Researcher: The starting design is a nanobody against the probable 3-phenylpropionate dioxygenase ferredoxin subunit.

Target: MSETWTFVCADGELLPSEMKTVWDEVTATPIVVFNFDGHFYALEDRCSHEDYELSPGTFDGATGSIECVLHGARFDVRDGRALCAPAYGPVTKFPVKFQHGGVWTRDDRG

Starting nanobody: QVQLQESGGGLVQAGGSLRLSCAASGSISYISEMGWYRQAPGKQREFVAISWGRSIFYAGSVKGRFTISRDNAKNTVYLQMNSLEPEDTAVYYCNVRHRGVKYWGQGTQVTVSA

Computed backbone of the complex, before any changes:
């Protein structure tokens, strides 16, 4: 139900192959935002295999994948779909918008 | 099951400091998310600070005055509250997420007098 957007970074601040985690205060949701080759995507910062933070994992900026360090589960940063075992389900995708010279996201579930 | 024990609340004059503690115990494997919320009389519970993995986030109203920290060996989260204002008066609740379930402490009262 939240309509409140969370500021991520200024335009140009998050470089290709970089990621940044922010906190949606309304839904109490950690959100990781990726710059994949100039395109920005947002996923829940929780590995779907276990309830661990995703952002310590390896973001492969060439393929657009993020690998959870705990069990090696890999996800497509563009849509959160699982790419291989042992991932059992996708990671939730959240919207990104560009406004007021910056990048914004929110947990839009509800 | 996870149990939370909060301590450190009390009465303090404006400009003062308090340190809250919350120890988690029980069947615990790994806790990524430990934090603090507060609720003033007649208001909704509001976010104060969260420790998420390696990241720390604060509500705008407390940024620069409050510091969250944790001791992973003790599964304990702390909230150092400096430069307290009467508007900080509330019941402060510890919150932990473990295996997809959120657990809440019973709350500790913080009262800041003018």
């Amino acid at each position: 139900m939240s309509e409140t957007w969370t500021f991520v970074c200024a335009d140009g601040e998050l470089l290709p192959s970089e990621m940044k985690t922010v906190w949606d205060e309304v839904t109490a949701t950690p959100i990781v935002v990726f710059n994949f080759d100039g395109h920005f995507y947002a996923l829940e910062d929780r590995c779907s295999h276990e309830d661990y933070e995703l952002s310590p994992g390896t973001f492969d900026g060439a393929t657009g994948s993020i690998e959870c360090v705990l069990h090696g589960a890999r996800f497509d940063v563009r849509d959160g779909r699982a790419l291989c075992a042992p991932a059992y389900g996708p990671v939730t995708k959240f919207p990104v918008k560009f406004q007021h010279g910056g990048v914004w996201t929110r947990d839009d579930r509800g | 099951q996870v149990q939370l024990q909060e301590s450190g609340g009390g009465l303090v004059q404006a400009g003062g400091s308090l340190r809250l503690s919350c120890a988690a115990s029980g069947s615990i494997s790994y806790i990524s998310e430990m934090g603090w919320y507060r609720q003033a009389p007649g208001k909704q519970r509001e976010f104060v600070a969260i420790s998420w993995g390696r990241s720390i986030f604060y509500a705008g109203s407390v940024k620069g005055r409050f510091t969250i920290s944790r001791d992973n060996a003790k599964n304990t989260v702390y909230l150092q509250m400096n430069s307290l204002e009467p508007e900080d008066t509330a019941v402060y609740y510890c919150n932990v997420r473990h295996r997809g379930v959120k657990y809440w402490g019973q709350g500790t009262q913080v009262t800041v007098s003018a």

How does it sit, numbering each chain sequentially instead of by an antibody scheme?

Modeller: All structures and outcomes here are computed predictions, untested by experiment. The binder's F47, I50 and F57 gather around target W23, while binder W52 lies against target P30, D45, R46 and E53. In CDR1, Y30 and S32 hydrogen-bond to target E53, and E33 pairs with target R46. In CDR3, R97 and the backbone of G100 hold target D51.

Researcher: In the first round, does S55G+R97H strengthen the binder's hold?

Modeller: No, predicted binding is far weaker, and the starting design remains the reference. No reliable pose emerges. Binder S55 only grazes target T21, but R97 forms a salt bridge with target D51. Histidine is shorter and mostly neutral, so losing that bridge is the likelier cause, though the mutations are not separated.

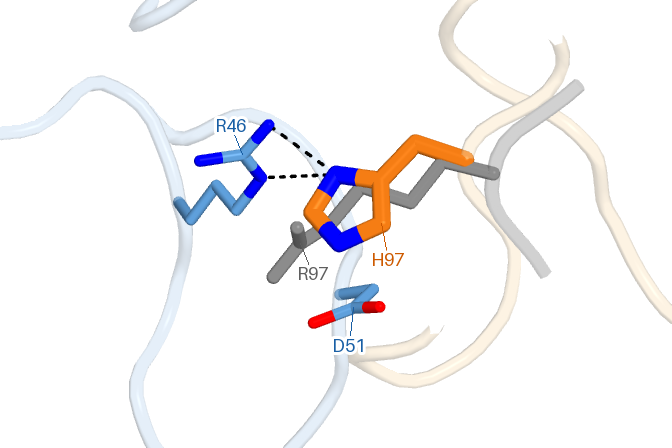
R97H beside target R46 and D51, with the old side chain gray, the new one orange and target residues blue. The close-ups each come from a single predicted structure, whose polar contacts are dashed; some don't hold up in repeat predictions, and the text doesn't count them.

Researcher: Which way does S32R+R54L+Y58K shift affinity?

Modeller: Upward; predicted affinity rises, and this becomes the reference. In CDR1, R32 replaces serine's hydrogen bond to target E53 with a salt bridge and lies against target D51 and Y52. In CDR2, L54 trades contact with target P56 for a backbone hydrogen bond to E53, while position 58 stays peripheral. Binder Y30 switches its hydrogen bond to target E50, and binder W52 reaches D51. Arginine plausibly suits this acidic loop, but the gain belongs to the set.

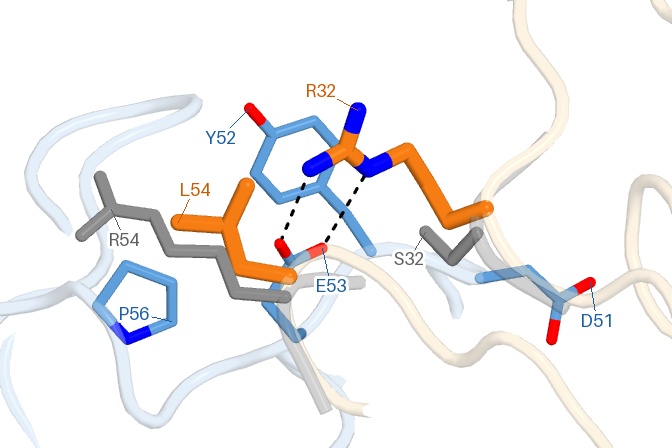
S32R and R54L with target D51, Y52, E53 and P56.

Researcher: Will K58Y+K102D let the binder engage more strongly?

Modeller: No, less strongly in the prediction, so neither is kept. Position 58 skims target E25 either way, and CDR3 position 102 loses a faint touch on target A28. Elsewhere, binder E33, W52 and R97 lose packing on target W23, D51 and R46, respectively. Removing positive charge near an acidic surface may be the cost.

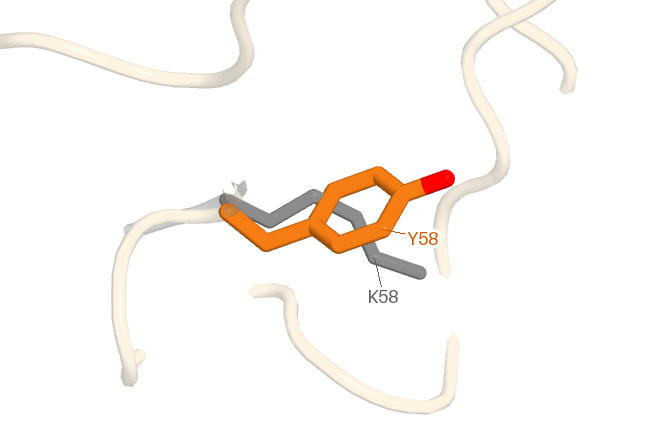
K58Y, with no target residue close enough to be drawn.

Researcher: Does H98A+G100I+K102F, all in CDR3, tighten the hold?

Modeller: No, modelled binding gets much weaker, and the reference stands. Binder position 98 remains marginal, I100 keeps the backbone hydrogen bond to target D51, and F102 gains packing on target A28. Binder W52 slips off D51, but these contacts hardly explain so large a drop.

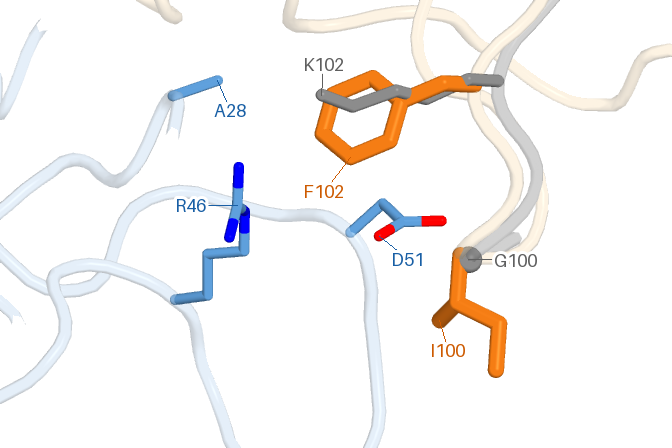
G100I and K102F with target A28, R46 and D51.

Researcher: Where does R32F+W52F+H98W take affinity?

Modeller: Sharply downward, by prediction, so the set is discarded. Binder F32 still touches target Y52 but cannot form the salt bridge to target E53. Binder F52 lacks tryptophan's ring NH and loses the hydrogen bond to target D45, while W98 adds little. Binder Y30 also lets go of target E50 and Y52. Aromatic bulk seems a poor substitute for these polar bonds.

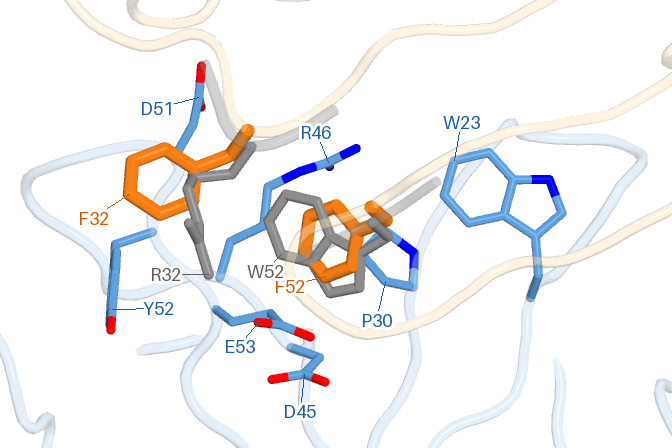
W52F and R32F among target W23, P30, D45, R46, D51, Y52 and E53.

Researcher: Will Y30T+R32V give stronger engagement?

Modeller: No, the expected binding is far weaker, and the reference is unchanged. Binder Y30 hydrogen-bonds to target E50 and rests on target Y52 and L70, whereas threonine makes no lasting contact. Binder V32 touches target Y52 and E53 without a salt bridge. CDR1 probably needs more reach than these short side chains offer.

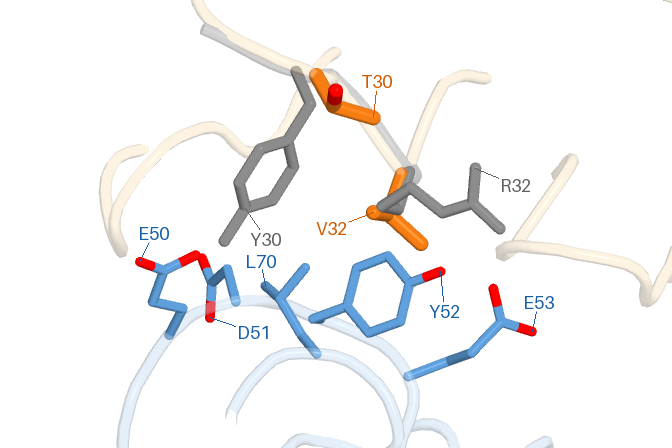
R32V and Y30T facing target E50, D51, Y52, E53 and L70.

Researcher: Does Y30W+R97F+R99Q strengthen binding?

Modeller: No, predicted binding falls a long way, and none is retained. Binder W30 loses tyrosine's contacts, so size alone seems insufficient there. Binder F97 lies against target R46 without the bridge to target D51, although Q99 preserves its backbone bond to D51. Binder W52 loses its bond to target D45. New contacts from binder Y37 and K102 around target E25, T27 and A28 apparently cannot compensate.

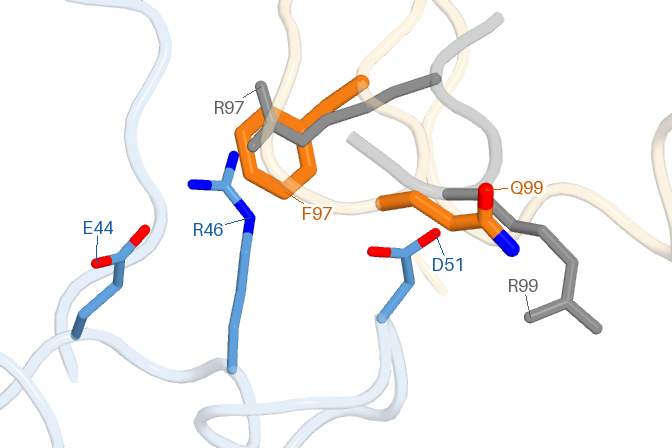
R97F and R99Q near target E44, R46 and D51.

Researcher: In which direction does H98N+G100Y move affinity?

Modeller: Neither; predicted affinity is about unchanged, so the reference stays. Binder Y100 adds hydrogen bonds to the target backbone at C47, E50 and D51, while N98 remains marginal. Meanwhile, binder Y30 loses its bond to E50, and binder W52 and R99 lose contacts with D51. The gains and losses may simply cancel.

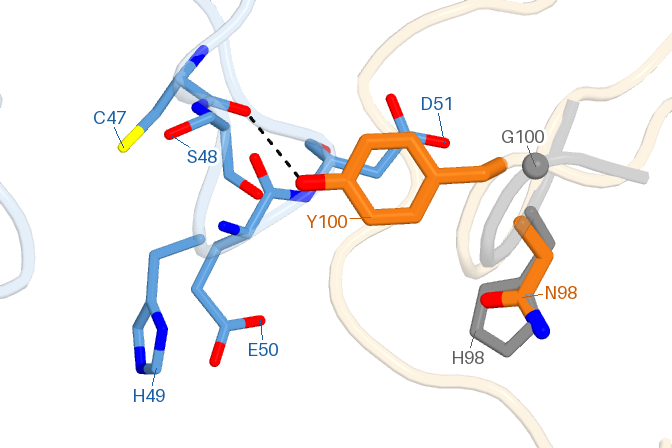
G100Y and H98N beside target C47, S48, H49, E50 and D51.

Researcher: Will G53T+F57L, in CDR2, make the binder engage more strongly?

Modeller: No, far less strongly in the model, and both are dropped. The pose shifts. Binder F57 spans target T21, V22 and W23, but leucine reaches only W23. Binder T53 now presses on target Y52, binder Y30 loses that residue, and binder R32 swaps its salt bridge from target E53 to E50. Crowding at the former glycine or loss of the flat ring could be responsible.

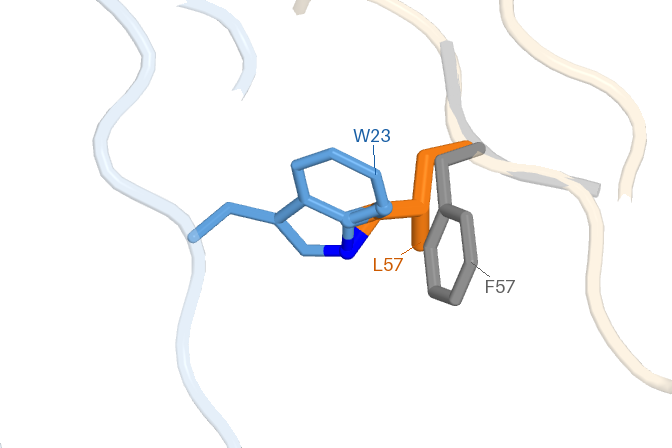
F57L beside target W23, with the old binder laid onto the new pose.

Researcher: Does E33F+R97A improve the hold?

Modeller: No, binding is predicted to be much weaker, so the reference carries on. No dependable pose forms. The mutations remove salt bridges between binder E33 and target R46, and between binder R97 and target D51. Either loss could matter, as could fitting a bulky ring at position 33.

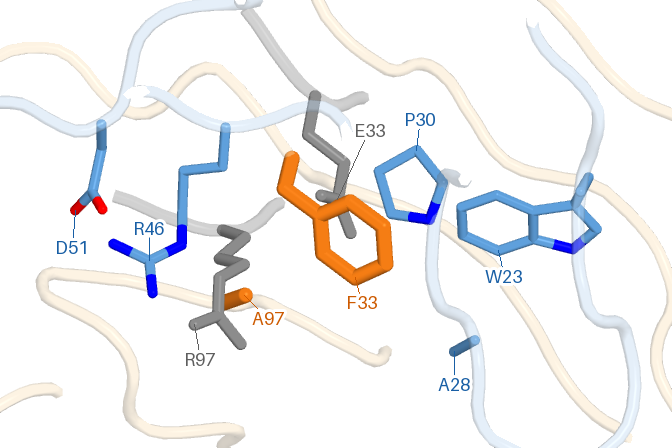
E33F and R97A with target W23, A28, P30, R46 and D51.

Researcher: How does R32S+E33P+R97M shift affinity?

Modeller: Steeply downward in the prediction, and nothing is kept. The model cannot place the binder convincingly. The replaced residues form salt bridges to target E53, R46 and D51, respectively. Methionine offers length without charge, and proline may also distort CDR1.

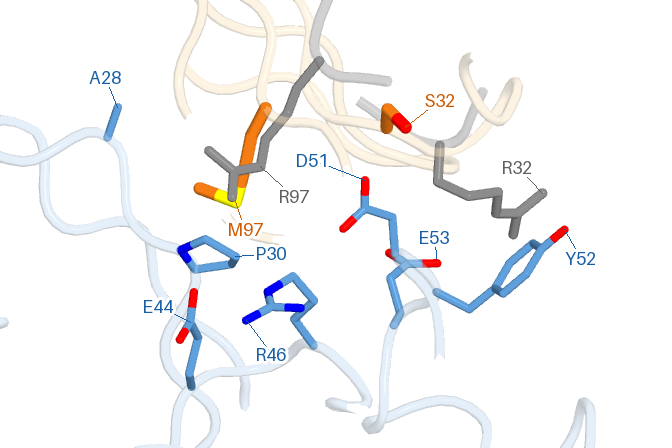
R97M and R32S with target A28, P30, E44, R46, D51, Y52 and E53.

Researcher: Will R32H+G53R produce stronger engagement?

Modeller: No, far weaker by prediction, leaving the reference in place. The pose is again uncertain. Histidine is unlikely to reproduce binder R32's bridge to target E53, and arginine may not fit where binder G53 just brushes that glutamate. Positive charge probably has to be in the right place.

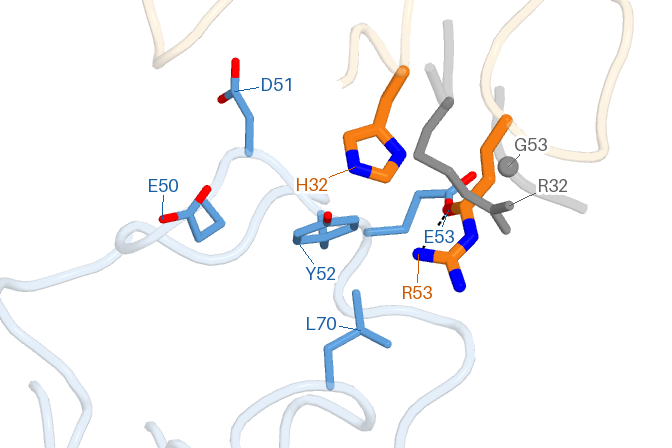
R32H and G53R near target E50, D51, Y52, E53 and L70.

Researcher: Does E33G+I50T strengthen the hold?

Modeller: Yes, predicted binding strengthens, and this is the new reference. Binder G33 gives up packing on target W23 and the bridge to target R46, while T50 in CDR2 still touches W23. Binder Y37 gains a hydrogen bond to W23, and binder S29 takes over from Y30 in bonding to target E50. Smaller side chains may let the surfaces settle together, and removing an acid may suit this acidic target. The pair shares the credit, but the R46 bridge is evidently dispensable.

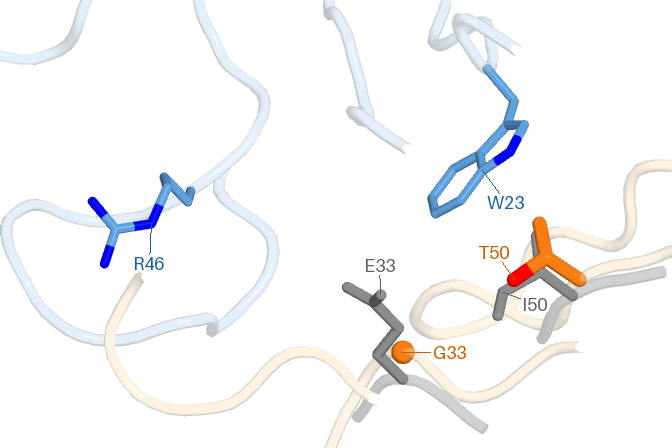
E33G and I50T beside target W23 and R46.

Researcher: Which way does N95R+K102R move affinity?

Modeller: Well downward, as modelled, so both are set aside. In the current reference, binder K102 hydrogen-bonds to target T29 and the backbone of target T27, and rests on target A28. Arginine there has no stable contact. Binder R95, replacing a marginal asparagine, now lies on A28, while binder Y37 loses its bond to target W23 and its packing on target E25. R95 may be crowding its neighbours.

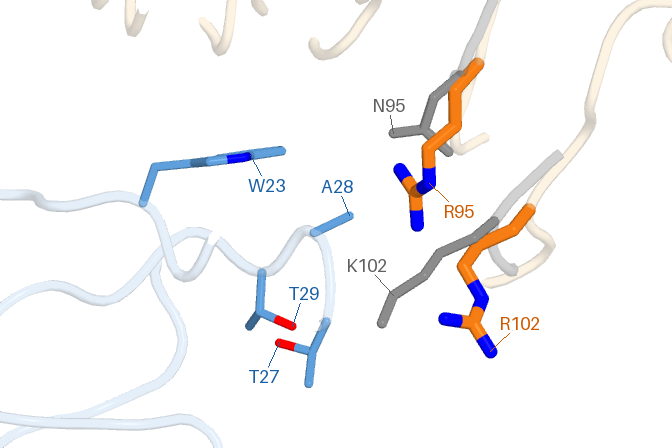
K102R and N95R with target W23, T27, A28 and T29.

Researcher: Will Y30F+T50A+V101P let it engage more strongly?

Modeller: No, computed binding is much weaker, and the reference holds. Binder F30 keeps target Y52 but loses target E50 and L70, and binder S29's bond to E50 disappears. Binder A50 still touches target W23, while P101 loses a slight contact with target D51. Tyrosine's hydroxyl may help position CDR1, or proline may bend CDR3, where R97 loses its bond to the backbone of target A28.

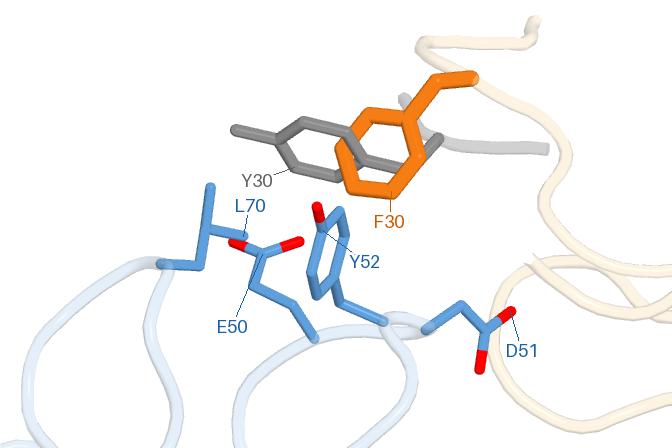
Y30F beside target E50, D51, Y52 and L70.

Researcher: Does R32T+G53N+R97L strengthen binding?

Modeller: No, it is predicted to weaken greatly, and the set is not adopted. In the reference, binder R97 bridges target E44 and D51, bonds to the A28 backbone and lies against target W23 and P30. Leucine retains only P30. Binder T32 and N53 both touch target E53, but neither replaces R32's salt bridge. Lost charge pairing is a likely cause.

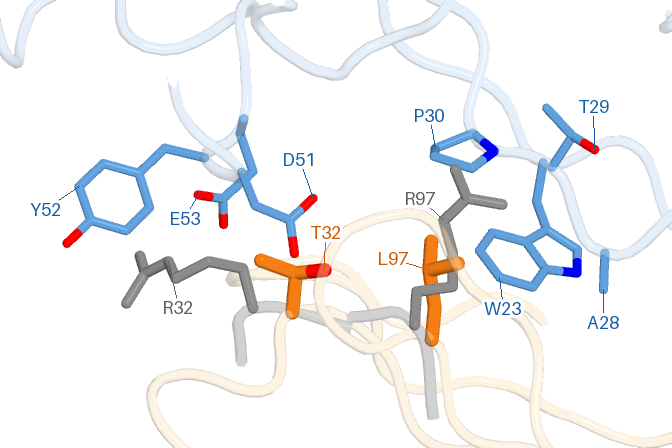
R97L and R32T with target W23, A28, T29, P30, D51, Y52 and E53.

Researcher: Which design is best overall?

Modeller: The one carrying S32R+E33G+I50T+R54L+Y58K. Its predicted binding is far better than the start's, with a confidently modelled interface.

Final nanobody: QVQLQESGGGLVQAGGSLRLSCAASGSISYIRGMGWYRQAPGKQREFVATSWGLSIFKAGSVKGRFTISRDNAKNTVYLQMNSLEPEDTAVYYCNVRHRGVKYWGQGTQVTVSA

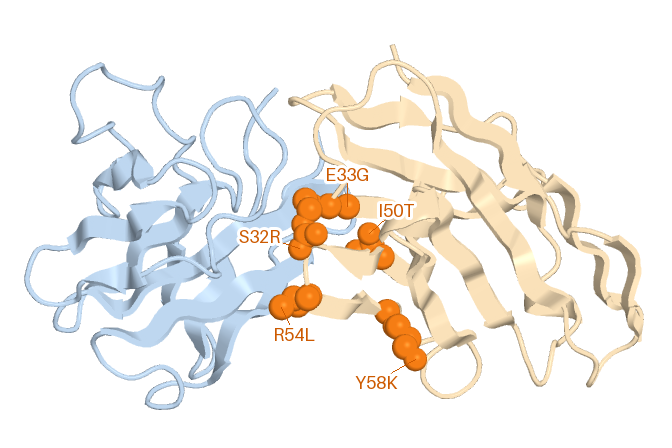
The final complex, with the target pale blue, the binder pale orange and side chains that differ from the start as orange spheres.

Researcher: What does this target want from a binder?

Modeller: The predictions favor well-placed positive charges against its acidic residues: binder R97 at target E44 and D51, R32 at target E53, and R99 at target E50. They also favor aromatics, with binder Y30 against target Y52 and L70, W52 bonding to target D45, and Y37, F47 and F57 around target W23. Smaller residues suit binder positions 33 and 50, lysine at 102 reaches target T27 and T29, and the CDR3 backbone holds target D51.

They argue against replacing binder R32, R97 or Y30, shrinking W52 or F57, enlarging G53, or adding arginine indiscriminately. Since every round combines mutations, these preferences are inferences from patterns, with no single position tested alone.